Engineer: What is the target?

Analyst: It is a 2OG-Fe(II) oxygenase from Ahtivirus sagseatwo, or possibly one domain of it.

Engineer: Here is the target sequence: MSYFSYGGPSQPMDSFVHEIFCVPLFEFSCIVDEQQDIIKELEKPEYQVYEDRKDTLHQLPLFQNFSANVVTAVKNVWDKCGYIDIEPYVTAMWGNSIKDSGLHAHAHSNSFFSGVWYPANVPVQDDNGGCIKFMDPLASKYHIMPRLRGSNKLNSGEIVMRPKKGMMLIFPSWLEHMVIPLTNSDKPRYSVSFNIWMTGKLGNGPALNRLEF

And the starting minibinder: REMYEVLIRGKRISRDGIREVVREYARRNGLSDEDAEAQFEKIMEKLDDLELDGLRMIVFNYKGKPYIFEVEPLPDEDDPELFLVRFYTEQGDV

Co-folded model of the target and the binder:
């Protein structure tokens, strides 16, 4: 069950546009003293291929302070969502260092929230290379699409964000996203990604089934 | 968790107002004034790069303990240039 309340400003007329059902995307700036040492770690060859990545970085001493920041940020996110009786923990953490590639659209199954941190600025490219793109989960609205004069909240099927040093994004794991390919970048695109699960209790009755983790 | 809220006027956040919030919370969490100043400078450096037209959140770490600093435009009743500033921690053993 999803609920929020909103308050539009008082209007001379009793009509306005209702923007119902949101897709939440939380943005933090995340600062850790180990940032440069983490970049040095991500320069190792094993971070250049998504398929070879180890997903246990959160278990390494180098990443302990960052992992604590992640958990605290997710607690803040869940408080803003009004979630109770659950506590977050990191189930996976992996890194990437890419110069001439991207990442196909995906989401993270068997995960509640996911996120990514950028310890350095992403290289600037004309075609948004290196940006992260999130896709609207309501794909059916693109079944018929007129020509547009520009993007706005009512017509946009995607959000493109250029990572900046320290940016950390946290979002529901079902939110599809991709990395727009870099082409022959002089500097790597560094990222540290993570998945979050919970301990605690879900649900309160037959209509919202009880589970405990 | 302990939260300290301070009102800040304008889009440029008053450094003295933020500095005092950071110092007070730091003292309550056992940080020295020197450590509080170091964290304050990191926060202000990041905020100088941000537009304060919505909620901005910074998470940082001191001696293994994470902290959150938030700046948010205060809903307008008296002054549209006011900001709510919060500085707090959630304990996490990770």

Where is the site?

Analyst: It spans a target strand from Glu27 to Ile31, the loop after it, a helix face from Asn65 to Lys80, and a patch around Lys165. All structures and binding effects here are computed predictions and may be mistaken.

Engineer: The starting design is the first parent sequence. What do K42E and N61L do in round one?

Analyst: Predicted affinity decreases sharply, and no reliable pose emerges. In the parent, Lys42 on the binder's second helix forms a salt bridge with target Asp33, while Asn61 on its fourth strand hydrogen-bonds to target Asn65 and Asn69. Glutamate could repel the aspartate, and leucine's side chain cannot hydrogen-bond, so either may be responsible.

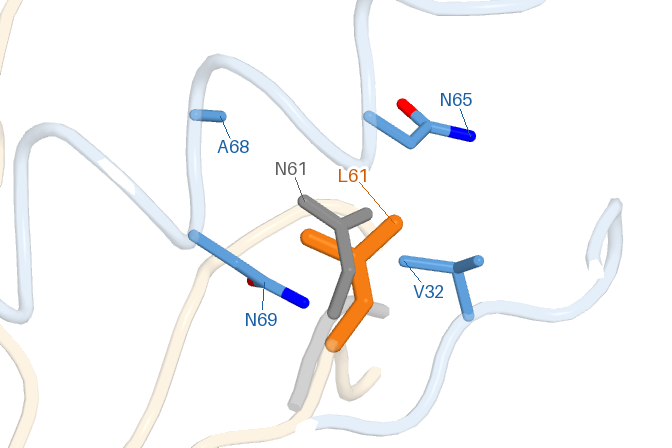
N61L near target Asn65 and Asn69, with the old side chain gray, the new one orange and target residues blue. These views use one predicted model apiece and draw its polar contacts as dashes; a bond that most other predictions lack is treated as absent in the text.

Engineer: Round two tries K46L and E70L.

Analyst: The predicted loss is large, again without a dependable pose. The binder's loop residue Lys46 had hydrogen-bonded to the backbone of target Lys165. Its Glu70, on the fifth strand, had bonded to target Asn76 and paired with Lys80. Leucine side chains can replace none of these polar links.

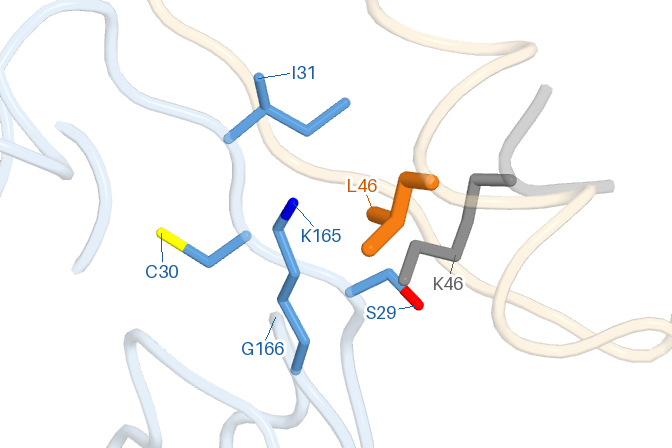
K46L beside target Ser29, Ile31 and Lys165.

Engineer: What about R1D, N61T, G64A and P66V?

Analyst: They are predicted to impair binding severely, leaving the placement uncertain. The binder's Pro66, on the fifth strand, had rested against target Ala68, Asn69 and Thr72, while loop residues Arg1 and Gly64 made little or no contact. Threonine may not reproduce the binder's Asn61 hydrogen bonds, but the effects cannot be separated.

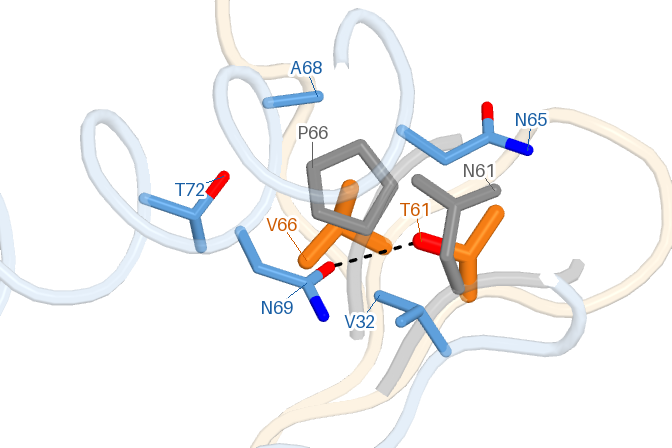
N61T and P66V by target Asn65, Ala68, Asn69 and Thr72.

Engineer: Next come K46N, E70Y, E90A and G92S.

Analyst: The modelled interaction gets weaker. Binder Tyr70 still bonds to target Asn76 but lacks the salt bridge, and binder Tyr88 loses its own bond to that asparagine. In the binder's loops, Asn46 lies against target Lys165, Ala90 gives up target Lys75, and Ser92 gains a hydrogen bond to target Thr72. The bulky tyrosine may disturb its neighbours, though it is not tested alone.

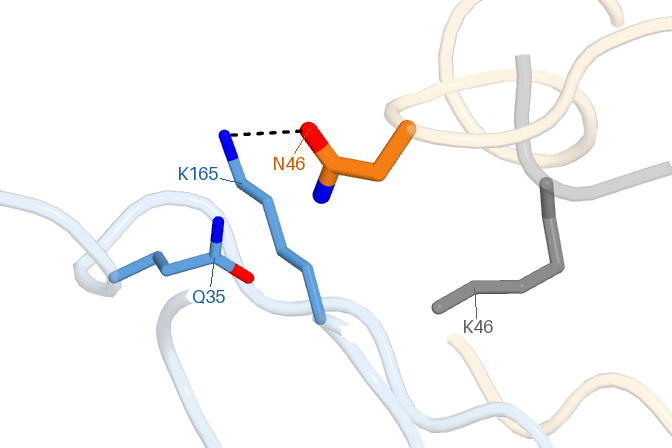
K46N near target Gln35 and Lys165, with the old binder laid onto the new pose.

Engineer: How do L47E and M57A fare?

Analyst: Predicted affinity increases, and this becomes the parent sequence. Binder position 47, in a loop, makes no lasting contact either way. On the fourth strand, Ala57 keeps methionine's contact with target Phe28 and backbone bond to Ser29, so a long side chain seems unnecessary. Binder Glu72 gains a salt bridge to target Lys80, although binder Arg86 also nears that like charge, and binder Asn61 loses its bond to target Asn69. Neither substitution can take sole credit.

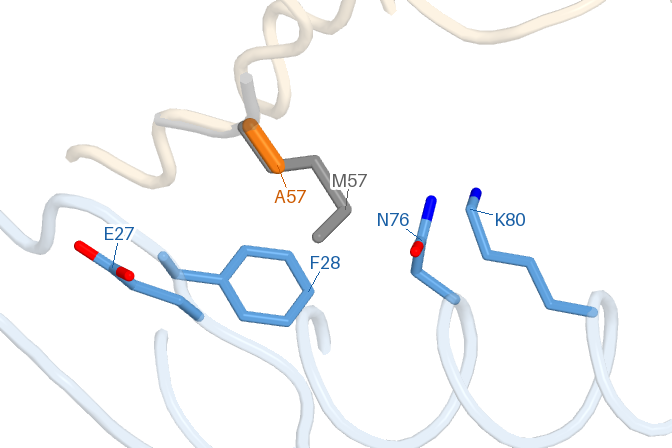
M57A with target Glu27, Phe28, Asn76 and Lys80.

Engineer: Round six combines N61L, E70Q, E72D and E77Q.

Analyst: There is a large predicted loss, with no trustworthy pose. In this parent, binder Asn61 pairs its backbone with target Ile31, and the fifth strand's Glu70 and Glu72 both reach target Lys80. Neutralizing one and shortening the other could loosen that attraction, while leucine could unsettle the strand pairing. Binder Glu77 sits in a loop without steady contact.

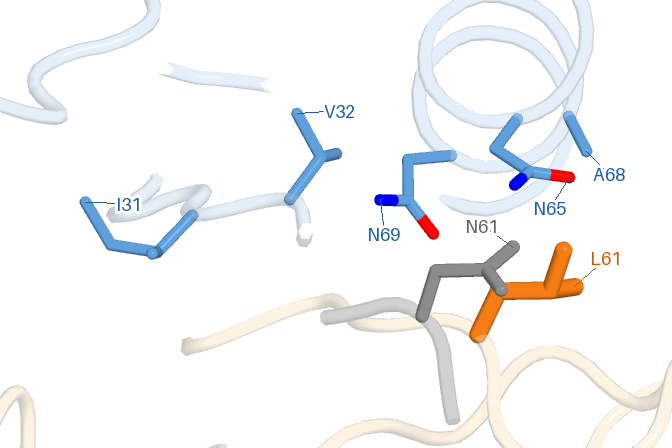
N61L among target Ile31, Val32, Asn65 and Asn69.

Engineer: And K42H with F60Y?

Analyst: Predicted affinity decreases. Binder His42 makes a hydrogen bond to target Asp33 in place of the salt bridge, plausibly a poorer match because histidine is mostly neutral. Tyr60, on the binder's fourth strand, touches target Ile31 as phenylalanine did. The link from binder Glu72 to target Lys80 also disappears.

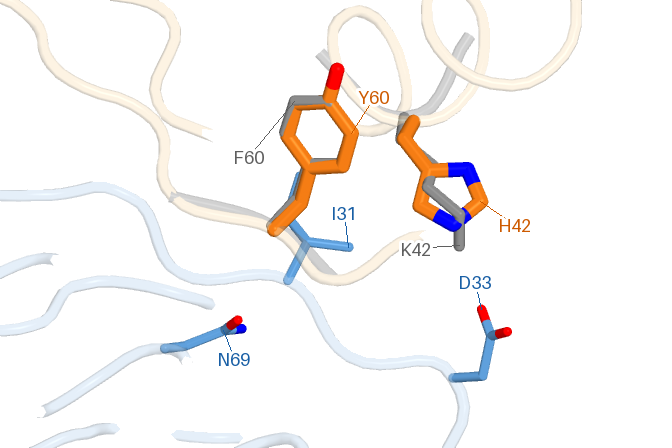
K42H and F60Y near target Ile31, Asp33 and Asn69.

Engineer: What happens with Q39E, I68L, L74E and R86H?

Analyst: The modelled interaction gets much weaker, and the binder shifts. Its helix residue Glu39 gains a bond to target Ser29, and fifth-strand Leu68 adds target Phe28 to isoleucine's contacts with Thr72 and Asn76. On the binder's sixth strand, His86 removes the like charge near target Lys80, while its loop residue Glu74 makes no steady contact. Yet binder Val59 leaves target Phe28, and the Glu72 salt bridge breaks. The shift may outweigh the local gains.

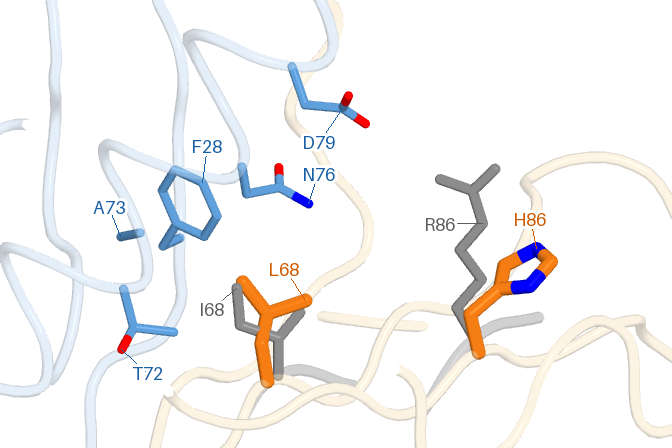
I68L and R86H with target Phe28, Thr72, Asn76 and Asp79.

Engineer: Round nine is R86G and E90Q.

Analyst: Predicted affinity drops steeply, and the pose becomes unreliable. Binder Glu90 had lain against target Thr72 and Lys75. Removing the binder's Arg86 should ease repulsion from target Lys80, but glycine often destabilizes a strand, which could be the greater cost.

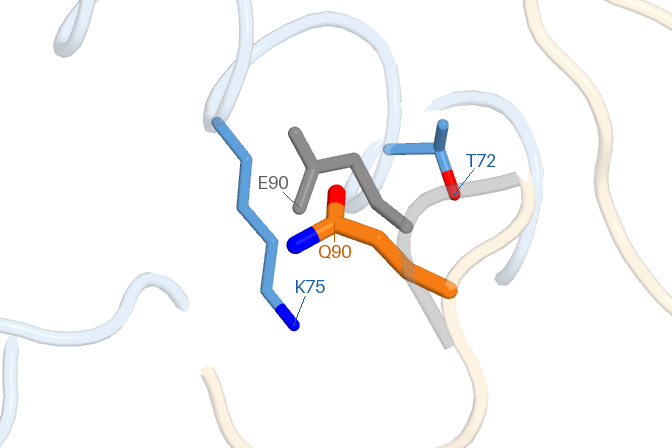
E90Q beside target Thr72 and Lys75.

Engineer: What about just N61L and E70Q?

Analyst: That pair is predicted to impair binding greatly. Binder Leu61 still touches target Asn65 but loses the backbone bond to Ile31, and binder Val59 and Pro66 shed contacts nearby. Binder Gln70 keeps the hydrogen bond to target Asn76 without the salt bridge. Round six's other substitutions are therefore not needed for a heavy predicted loss.

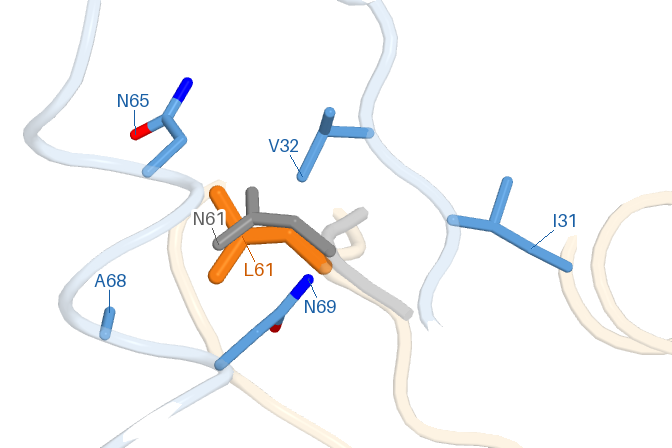
N61L with target Ile31, Asn65, Ala68 and Asn69.

Engineer: Then I58T and E70W?

Analyst: A large predicted loss follows, with a displaced pose. Thr58, on the binder's fourth strand, sits closer against target Ser29 and Ile31. Binder Trp70 leans on target Asn76 and Lys80 without glutamate's polar bonds. Its bulk may push the binder aside, since the Asn61 backbone bond and Glu72 salt bridge both vanish.

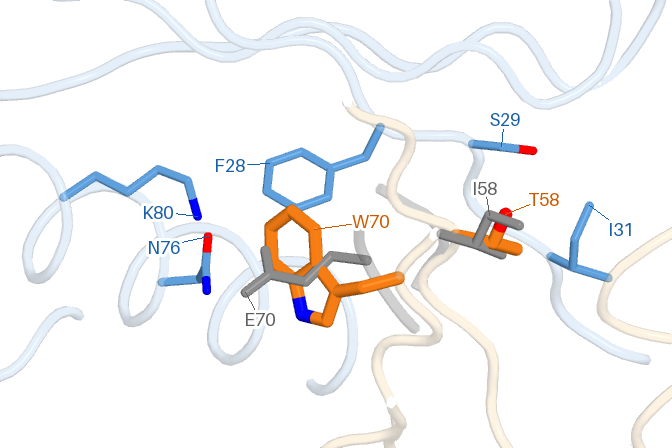
E70W and I58T near target Ser29, Ile31, Asn76 and Lys80.

Engineer: Round twelve brings K46N, E70Q, D76N and E90T.

Analyst: These give a predicted gain and carry forward as the new parent sequence. Binder Asn46 hydrogen-bonds to the backbone of target Lys165, which lysine had only grazed in the outgoing parent. Binder Thr90 adds a hydroxyl that can explain its new bond to target Thr72, and Gln70 keeps its bond to target Asn76. The binder's own Asn76, in a loop, makes no steady contact. Credit is uncertain, but E70Q is tolerated here, which points toward N61L as round ten's problem.

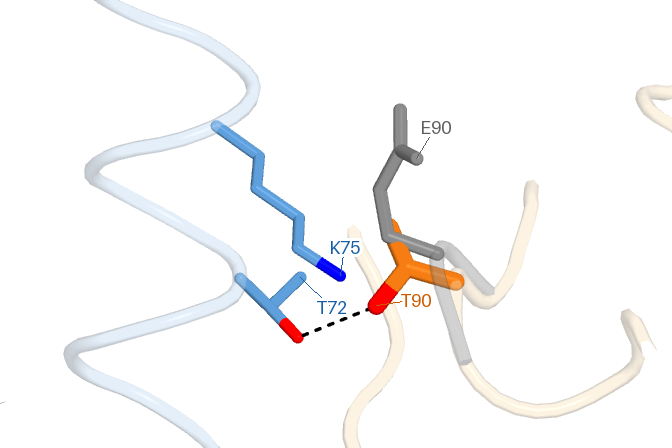
E90T next to target Thr72 and Lys75.

Engineer: How about V59I and F60K?

Analyst: Predicted affinity falls heavily, with no credible pose. Binder Val59, on the fourth strand, had fitted against target Phe28, Cys30 and Asn69 while pairing its backbone with Ser29 and Ile31. Isoleucine may crowd that spot, and lysine at binder position 60 puts a charge where phenylalanine had covered the hydrophobic target Ile31.

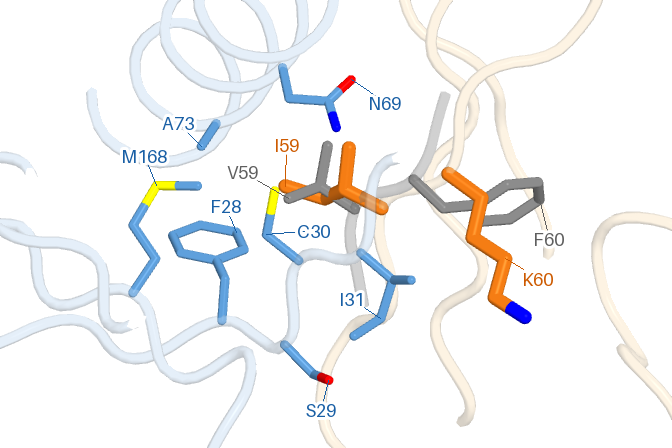
V59I and F60K by target Phe28, Cys30, Ile31 and Asn69.

Engineer: And A57Q, I58T, V59L and I68P?

Analyst: The modelled interaction gets far weaker, and no pose is convincing. The substitutions at 57 to 59 remodel the binder stretch that pairs with target Ser29 and Ile31. Proline lacks a backbone NH and could disrupt the adjacent strand, where binder Ile68 had met target Thr72 and Asn76.

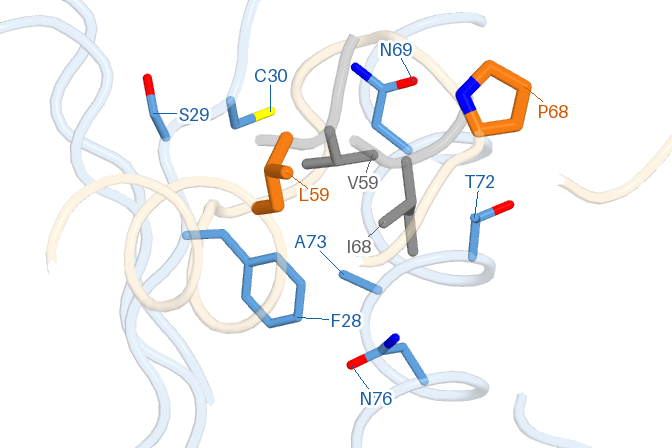
V59L and I68P near target Phe28, Cys30, Thr72 and Asn76, with the variant laid onto the earlier pose.

Engineer: Round fifteen has K42Q, P66S, E72K and T90K.

Analyst: The result is a large predicted loss. Binder Ser66 gains hydrogen bonds to target Asn69 and Thr72, and binder Lys90 pairs with target Asp79. However, binder Gln42 and Lys72 forfeit the salt bridges to target Asp33 and Lys80, and the Asn61 backbone bond goes too. The new links apparently cannot compensate.

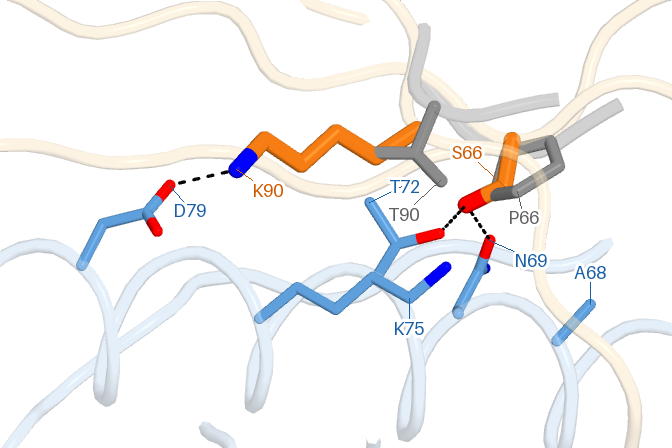
P66S and T90K with target Asn69, Thr72, Lys75 and Asp79.

Engineer: What do I68L and T90E do?

Analyst: Predicted affinity is essentially unchanged, so the parent sequence stays. Binder Leu68 trades target Thr72 for Phe28 while still touching Asn76. Binder Glu90 rests on target Thr72 without threonine's hydrogen bond. Unless the effects cancel, that bond is dispensable, and I68L alone is unlikely to explain round eight.

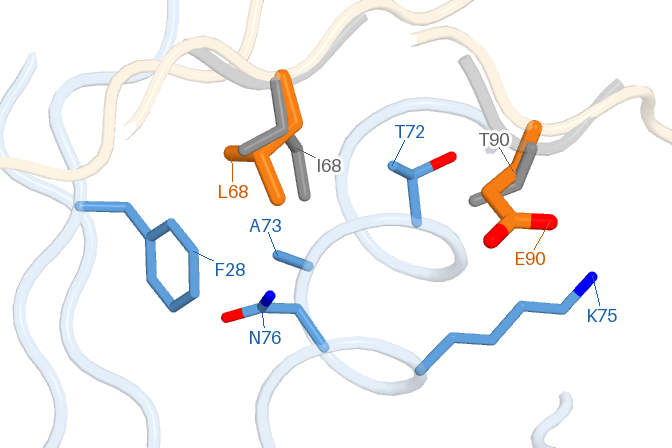
I68L and T90E near target Phe28, Thr72, Lys75 and Asn76.

Engineer: And E45K with N61M?

Analyst: They are predicted to impair binding badly. Lys45, on the binder's second helix, only brushes target Ile31, where glutamate had rested. Binder Met61 spreads over target Asn65, Ala68 and Asn69 but loses asparagine's hydrogen bonds, and binder Val59 and Phe60 lose contacts with the target strand. As with leucine, nonpolar contact seems a poor replacement, though E45K may contribute.

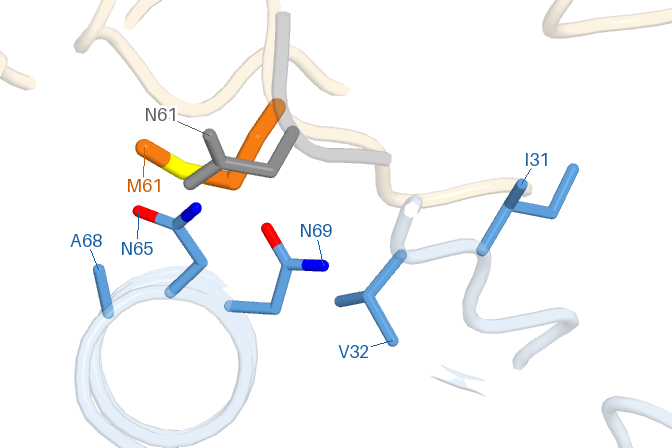
N61M beside target Ile31, Asn65, Ala68 and Asn69.

Engineer: Which design comes out best?

Analyst: The round twelve design, carrying K46N, L47E, M57A, E70Q, D76N and E90T. It has a confidently modelled interface and a large predicted gain over the start.

Its sequence is: REMYEVLIRGKRISRDGIREVVREYARRNGLSDEDAEAQFEKIMENEDDLELDGLRAIVFNYKGKPYIFQVEPLPNEDDPELFLVRFYTTQGDV

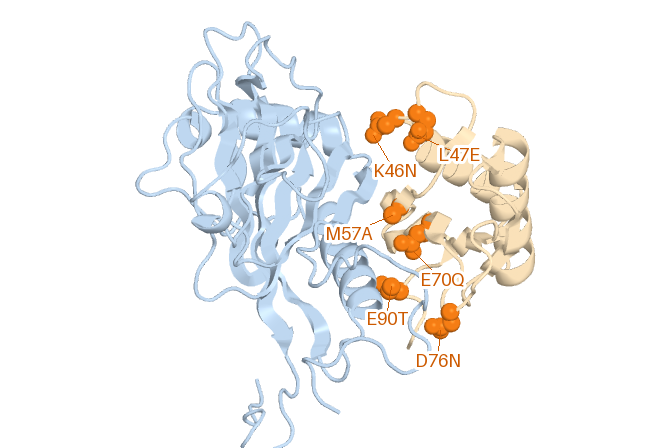
The final complex, with the target pale blue, the binder pale orange and side chains that differ from the start as orange spheres.

Engineer: So what does this target want from a binder?

Analyst: The predictions favor a strand, binder positions 57 to 61, paired backbone to backbone with target Ser29 and Ile31. Alanine suffices at 57, with valine at 59, phenylalanine at 60 and asparagine at 61. Every variant replacing that asparagine has a large predicted loss, although always alongside other substitutions.

Against the target helix, they favor binder Pro66, isoleucine or leucine at 68, and glutamine or glutamate at 70 to bond with target Asn76. Binder Lys42 and Glu72 complement target Asp33 and Lys80, binder Asn46 reaches the backbone of target Lys165, and position 90 accepts threonine or glutamate.

The modelled results argue against aromatic bulk at 70, nonpolar replacements at 61, glycine or proline introduced within the binder's strands, and giving up the remaining salt bridges. Extra contacts seem to offer little when the strand pairing slips.